The target is an acyl carrier protein from Alphaproteobacteria, and the site is a mostly helical surface with adjoining loops. The binder is a nanobody, whose variable loops are CDR1, CDR2 and CDR3.

Target: MSADSETSQEPVAEGAKAAAKPLPSRAVIDETLRSILVDVLGLDADDVETFDRDTGLFGELPELDSMAVAGLLTEIEDRLEIVIEDDEVDGEMLETFGGLMDFIETKTLLD

Starting nanobody: EVQLVESGGGLVQAGGSLRLSCAASGFTFSGDVLYWYRQAPGKQRVVVASIFSFGMTIYSNSVKGRFTISRDNAKNTVYLQMNSLKPEDTAVYYCARARHDPEDYIEHWGQGTQVTVSS

Structure prediction before any mutation:
Amino acid sequence: MSADSETSQEPVAEGAKAAAKPLPSRAVIDETLRSILVDVLGLDADDVETFDRDTGLFGELPELDSMAVAGLLTEIEDRLEIVIEDDEVDGEMLETFGGLMDFIETKTLLD
Amino acid sequence: EVQLVESGGGLVQAGGSLRLSCAASGFTFSGDVLYWYRQAPGKQRVVVASIFSFGMTIYSNSVKGRFTISRDNAKNTVYLQMNSLKPEDTAVYYCARARHDPEDYIEHWGQGTQVTVSS
Repeated sequence: MSADSETSQEPVAEGAKAAAKPLPSRAVIDETLRSILVDVLGLDADDVETFDRDTGLFGELPELDSMAVAGLLTEIEDRLEIVIEDDEVDGEMLETFGGLMDFIETKTLLD
Repeated sequence: EVQLVESGGGLVQAGGSLRLSCAASGFTFSGDVLYWYRQAPGKQRVVVASIFSFGMTIYSNSVKGRFTISRDNAKNTVYLQMNSLKPEDTAVYYCARARHDPEDYIEHWGQGTQVTVSS
């Protein structure tokens, strides 16, 4: 079961964002992150579909170099509507697909 | 079986401090994120602090700078140090272990500990 499609146009106060707008489910976050990896890194979508929690990213994927990290984080912020602070960027959060998923999910739950 | 038991809650004046504890059994902290959630009256449970297996911590903006999550591996215990408490911190606090295996969606909660901050 995927999260509801929140292309909904319900106009609600920003301060009640969590109450007025469903939080994305882990399945939606997972699907979105895979799409971002394809778009930013130019990876084969079928290959990205096989990524699991332990799949190596930074330091393992040659496509994910230092410059690509900046683009990846920007797209994550844009598409998942989170803010990533400079002091939260850590090589270990980018080390595996699962670690990055954990980070993103945590950021969506905080607000 | 995984079990999480929170303790350390209570009544405290605004500006005071409390330290919550969460004793974990039935698992070792390996690859999972541990959370402190809170649920204020009439509100949804929200994450206030998290600690990753690799040591990173993340806080909600409402508690950043006032709360500190930590873990003692030898005691298999997660803590939440809460300083400069405000009435809006009044809530039931839960520790939680999030699942991160798509094939085994396990989410574990403690029973919660009440924190009440009077002004």

Residues are numbered sequentially along each chain, not by an antibody scheme. Each candidate is compared with the template, the best design so far. All structures and outcomes are computed rather than measured, and may be mistaken.

## Candidate 1

Q: How would you characterise the impact of F29V on the bound state?

A: The predicted bound state is about as stable. Neither side chain at this CDR1 position steadily touches the target, which may explain the tolerance. The starting design remains the template.

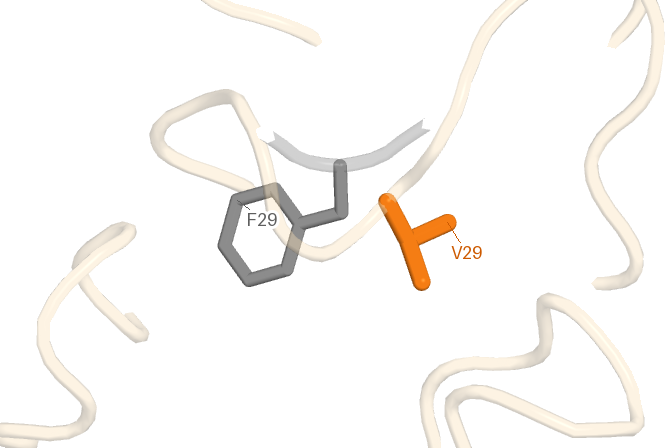
F29V, with the old side chain gray and the new orange; target residues, blue in close-ups, are too distant to appear. These views use one predicted model apiece and draw its polar contacts as dashes; the description keeps to bonds found in a majority of the models.

## Candidate 2

Q: Is M56Y a better binder, a worse binder, or equivalent?

A: A worse binder, as modelled. Met56 in CDR2 rests against target Phe103. A rigid tyrosine may fit less readily than flexible methionine, but there is no reliable pose to confirm this. Met56 stays.

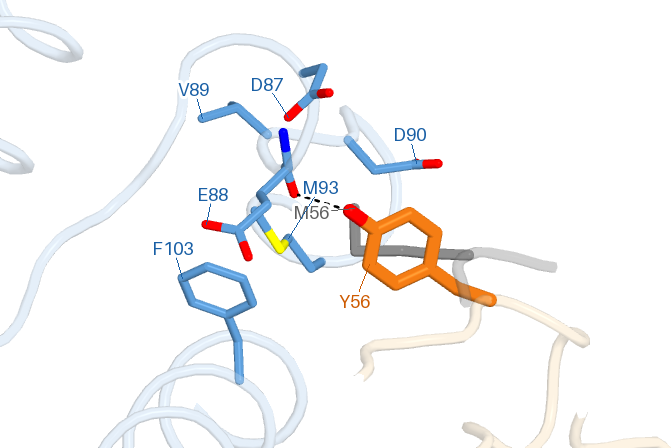
M56Y beside target Glu88, Met93 and Phe103.

## Candidate 3

Q: With R99D, is binding tightened or loosened?

A: Seemingly neither, by prediction. Both residues at this CDR3 position only graze target Arg26. The pose shifts and binder His100 trades packing against target Arg26 for a hydrogen bond to target Arg53. The charge reversal is not kept.

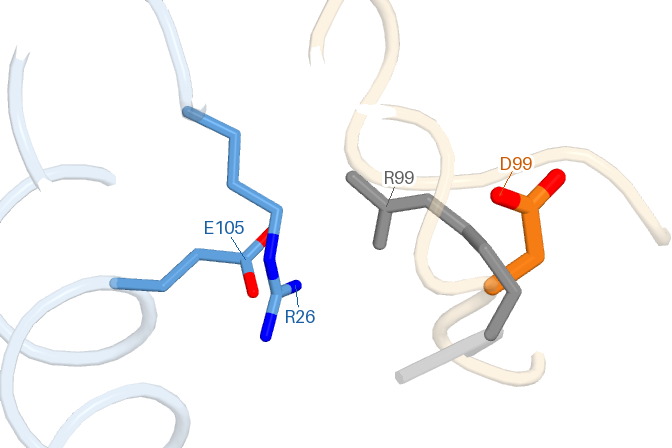
R99D near target Arg26 and Glu105.

## Candidate 4

Q: Can you help me understand how D32S affects recognition of the target?

A: Predicted recognition looks essentially the same. Neither aspartate nor serine finds a lasting partner from this CDR1 position, so removing the charge apparently matters little. The template stands.

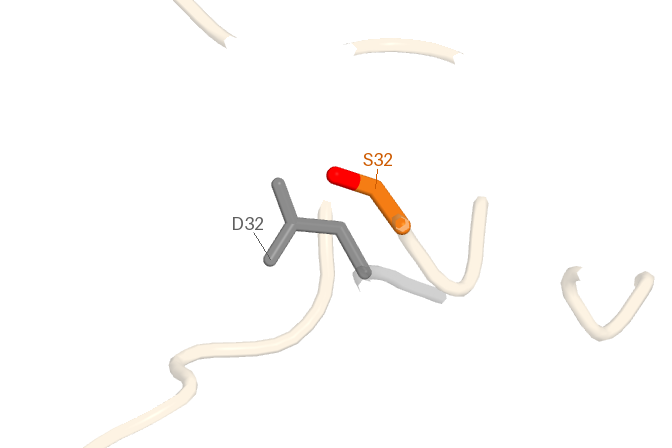
D32S, with no target residue near enough to draw.

## Candidate 5

Q: Where does Y35M belong: stronger binder, weaker binder, or no change?

A: No appreciable change is predicted. Tyr35 in CDR1 touches and hydrogen-bonds to target Thr106, which methionine scarcely reaches. That bond therefore seems dispensable, although the template keeps Tyr35.

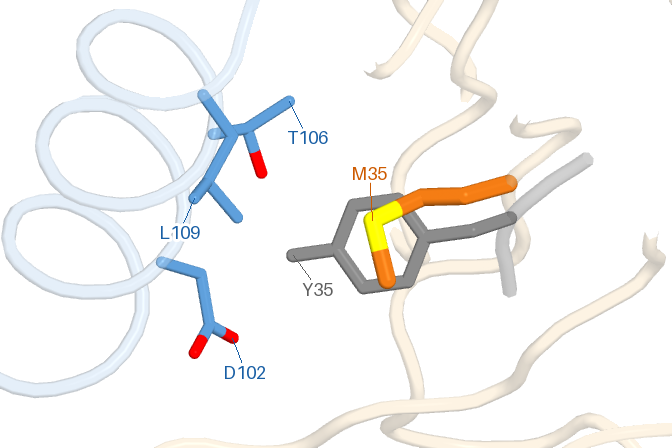
Y35M facing target Asp102, Thr106 and Leu109.

## Candidate 6

Q: Is the interaction likely to be reinforced by V33Y+I58N?

A: No, it is predicted to be severely undermined. Val33 in CDR1 meets target Asp102, while Ile58 in CDR2 covers target Phe103, Thr106, Lys107 and Leu110. The candidate cannot be placed reliably. Crowding by tyrosine or a polar asparagine on a greasy patch could be responsible; both edits are dropped.

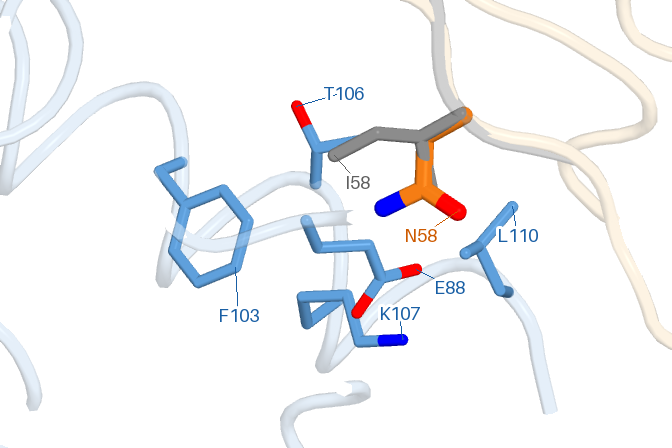
I58N laid onto the template's pose, near target Phe103, Thr106 and Leu110.

## Candidate 7

Q: What is the impact of F52Y+H100F on the bound state?

A: The modelled bound state is greatly destabilised. Phe52 in CDR2 lies against target Asp102, Phe103 and Thr106, and His100 in CDR3 hydrogen-bonds to target Arg26. The edits add a hydroxyl at the first position and remove side-chain hydrogen bonding at the second. No dependable pose emerges, and neither edit can be blamed alone. Both are discarded.

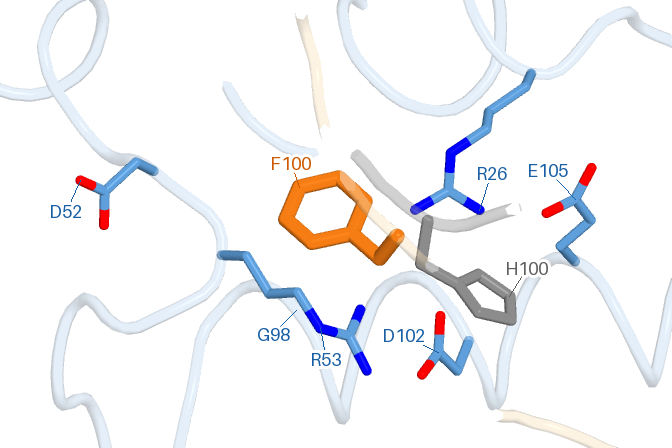
H100F laid onto the template's pose, near target Arg26, Arg53 and Asp102.

## Candidate 8

Q: How would you evaluate F52L: better, worse, or equivalent?

A: A better predicted binder. Leucine keeps the contacts with target Phe103 and Thr106 while releasing Asp102. Binder Tyr35 now reaches target Leu109, and binder Phe54 reaches target Gly99, suggesting that a smaller hydrophobic residue lets its neighbours settle against the helix. F52L joins the template.

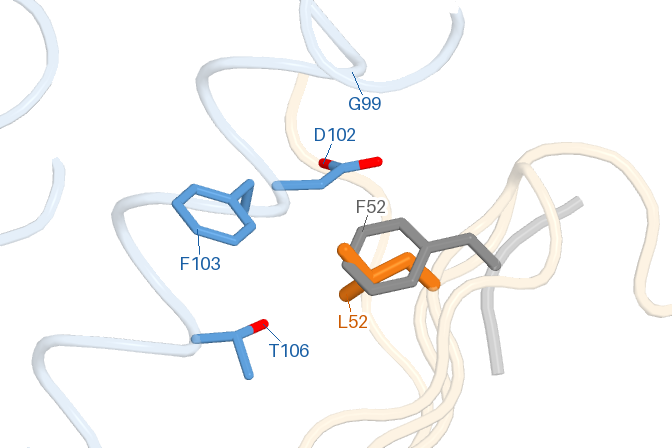
F52L against target Gly99, Asp102, Phe103 and Thr106.

## Candidate 9

Q: Does S53H tighten or loosen binding?

A: It loosens it, by the look of the prediction. Histidine preserves this CDR2 position's hydrogen bond to target Asp102, but binder Leu52 leaves target Thr106 and binder Ile58 leaves target Lys107. The larger ring may prop the loop away. Ser53 stays.

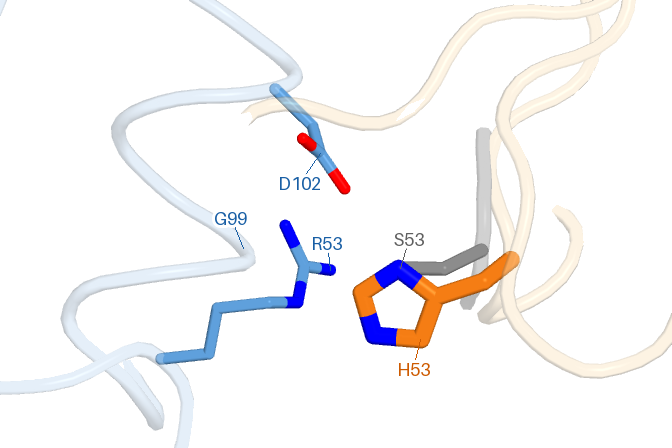
S53H beside target Arg53, Gly99 and Asp102.

## Candidate 10

Q: What does P102I do to recognition of the target?

A: Modelled recognition is much the same. Proline and isoleucine in CDR3 both lean on target Asp52. The pose shifts and binder Ser53 gains a hydrogen bond to target Arg53, without evident benefit. The template is unchanged.

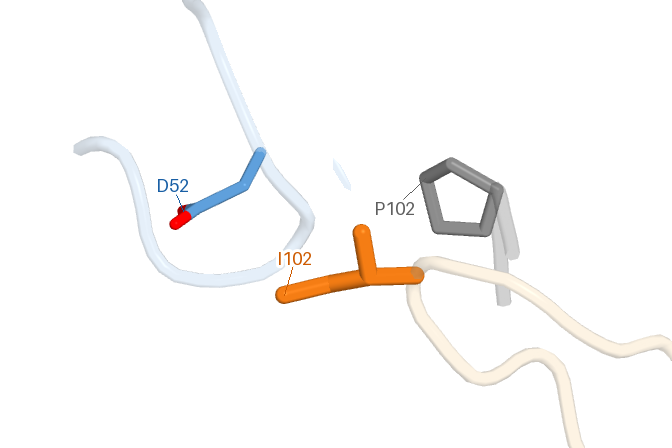
P102I beside target Asp52, with the old binder laid onto the new pose.

## Candidate 11

Q: Which bin fits Y105K: stronger binder, weaker binder, or no change?

A: Essentially no change, as computed. Tyr105 in CDR3 lies against target Arg26, whereas lysine finds no steady partner. The pose shifts, breaking polar links from the framework to target Leu109 and Asp111, while binder His100 gains a hydrogen bond to target Arg53. The contacts do not clearly explain the tie. Tyr105 stays.

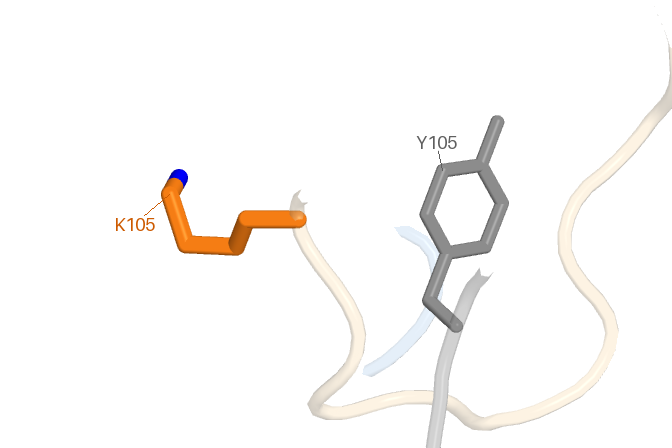
Y105K, with the old binder laid onto the new pose and no target residue in range.

## Candidate 12

Q: Is H100Y likely to reinforce the interaction?

A: Yes, reinforcement is predicted. Tyrosine retains this CDR3 position's backbone hydrogen bond to target Arg53, adds packing against target Arg26, Asp30 and Met101, and hydrogen-bonds to that aspartate. A longer aromatic side chain with a polar tip seems suited to this mixed surface. H100Y is carried forward.

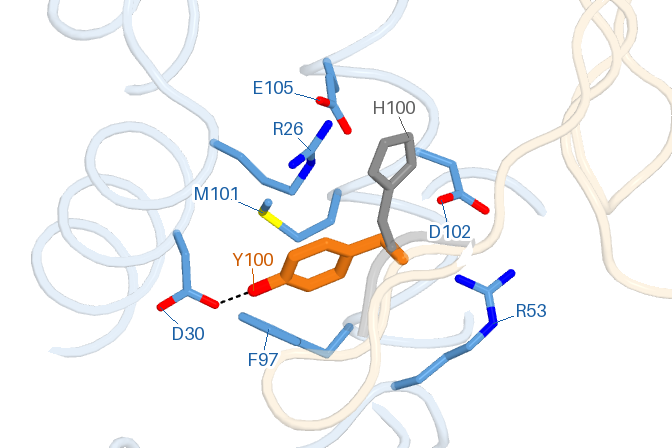
H100Y among target Arg26, Asp30, Arg53 and Met101.

## Candidate 13

Q: How does V33T affect the bound state?

A: Its predicted stability is about unaltered. Threonine only brushes target Asp102 and Thr106, where valine rested on the former, and binder Gly31 loses its backbone bond to target Arg53. Similar size may make the swap tolerable, but it is not adopted.

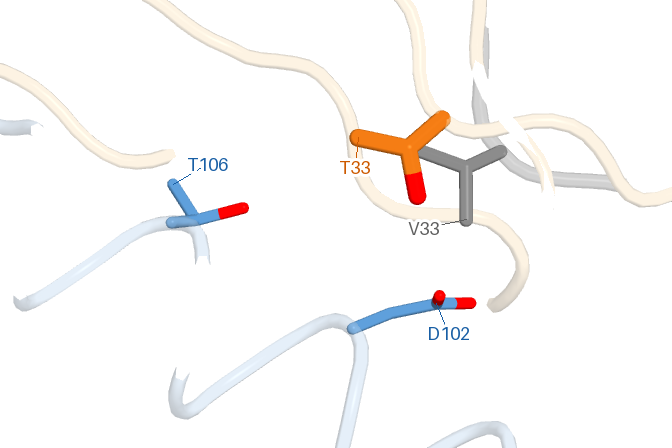
V33T near target Asp102 and Thr106.

## Candidate 14

Q: Is D32G+I58L better, worse, or equivalent?

A: A better binder, by prediction. Gly32 makes a backbone hydrogen bond to target Asp102 that Asp32 lacked, perhaps through glycine's flexibility. Binder Leu52 and Tyr100 also gain contacts with that target aspartate, though binder Gly31 loses its bond to target Arg53. Leu58 still covers target Phe103, Thr106 and Leu110, exchanging Lys107 for Glu88. Neither edit can be credited alone, and both enter the template.

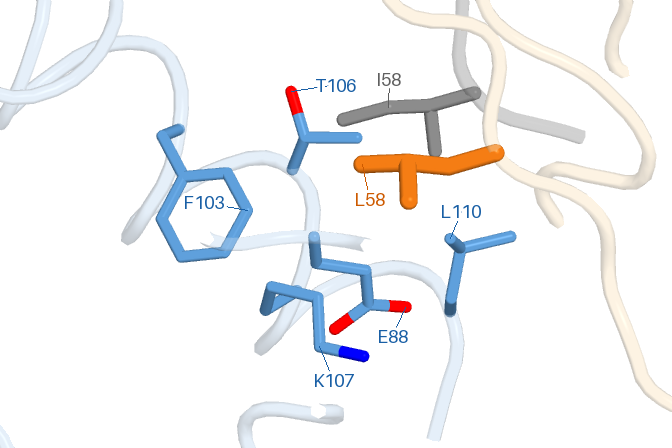
I58L against target Glu88, Phe103, Thr106, Lys107 and Leu110.

## Candidate 15

Q: With F54P+Y105R, is binding tightened or loosened?

A: Loosened, as modelled. Proline in CDR2 gives up Phe54's packing against target Glu92 and Met93. Binder Arg105 forms a salt bridge with target Glu105, but replaces a hydrogen bond to target Arg26 with a nearby like charge. Either cost could matter, and neither edit is kept.

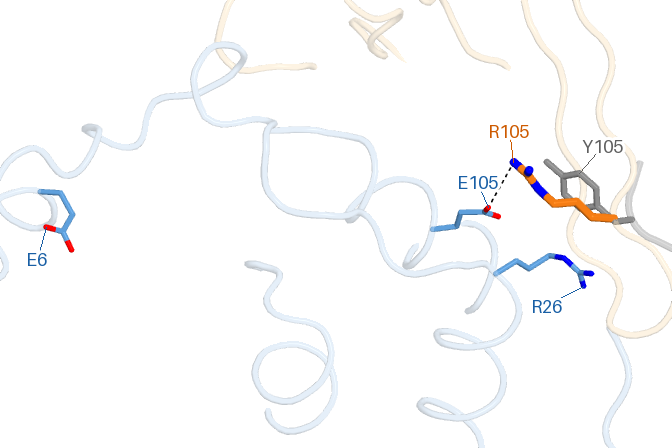
Y105R near target Glu6, Arg26 and Glu105.

## Candidate 16

Q: Could you explain the effect of A98D on recognition?

A: Predicted recognition suffers. Ala98 in CDR3 has no steady contact; aspartate pairs with target Arg26 but approaches negatively charged target Glu105. The pose shifts, and binder Gly32 and Tyr105 lose their hydrogen bonds to the target. These costs may outweigh the salt bridge. Ala98 stays.

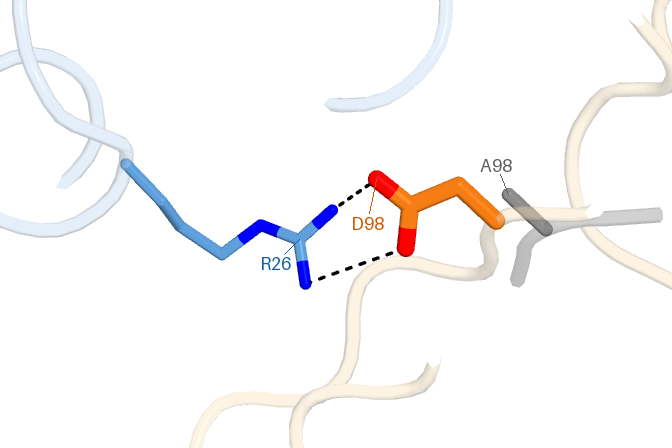
A98D beside target Arg26.

## Candidate 17

Q: How would you sort L58H: stronger, weaker, or no change?

A: Little or no change is predicted. Histidine hydrogen-bonds to target Glu88 and, like leucine, covers target Phe103 and Leu110, which may be what matters. Binder Ser50 replaces Tyr35 in bonding to target Thr106. The template keeps Leu58.

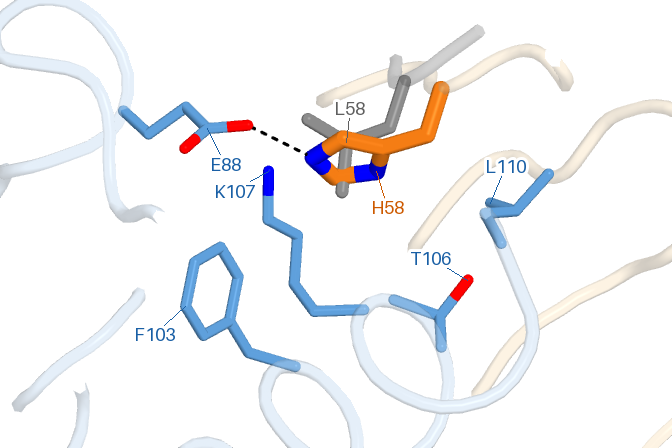
L58H among target Glu88, Phe103, Lys107 and Leu110.

## Candidate 18

Q: Is the interaction likely to be reinforced by G32D+L58D?

A: No, it is expected to be undermined. Restoring binder Asp32 removes the backbone bond to target Asp102. Binder Asp58 gains a salt bridge with target Lys107, but sits near the like charge of target Glu88 and leaves target Phe103 and Thr106. Either edit could be responsible, and the template stands.

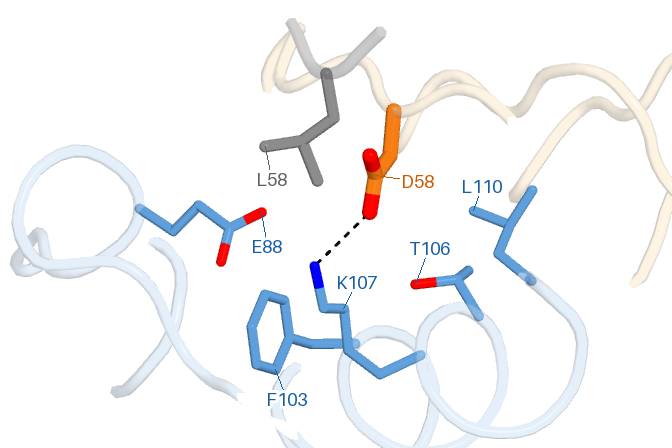
L58D facing target Glu88, Phe103, Thr106 and Lys107.

## What the target favours

The overall best design carries D32G+F52L+I58L+H100Y. It is predicted to bind far better than the start, with a confidently modelled interface.

Final nanobody: EVQLVESGGGLVQAGGSLRLSCAASGFTFSGGVLYWYRQAPGKQRVVVASILSFGMTLYSNSVKGRFTISRDNAKNTVYLQMNSLKPEDTAVYYCARARYDPEDYIEHWGQGTQVTVSS

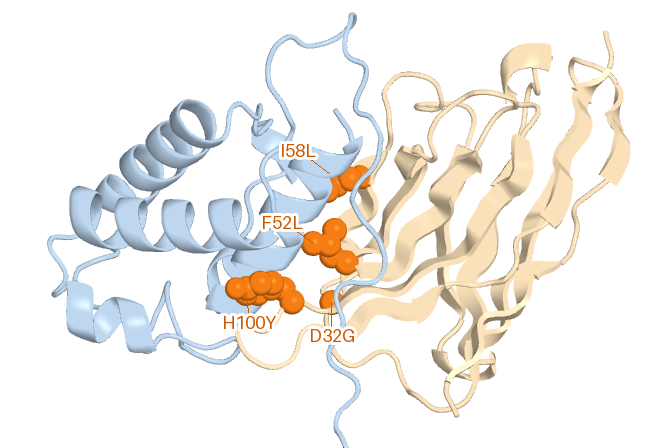
The final complex, with the target pale blue, the binder pale orange and side chains that differ from the start as orange spheres.

The predictions favour hydrophobic cover over target Phe103, Thr106, Leu109 and Leu110, supplied by binder Tyr35, Val47, Leu52, Met56 and Leu58, with binder Phe54 extending it to target Met93. Leucine suits binder position 52 better than phenylalanine, while position 58 also tolerates histidine.

On the polar side, they favour tyrosine at binder position 100, reaching target Asp30 and Met101. Binder Gly32 offers its backbone to target Asp102, though its benefit is seen only alongside Leu58. Binder Tyr105 and Glu107 engage target Arg26, but that tyrosine appears replaceable.

The predictions disfavour the bulkier rings tried at binder positions 53 and 56. They also suggest avoiding new charges where opposite target charges lie close together, as with Arg26 and Glu105 or Glu88 and Lys107, because a salt bridge to one can bring repulsion from the other.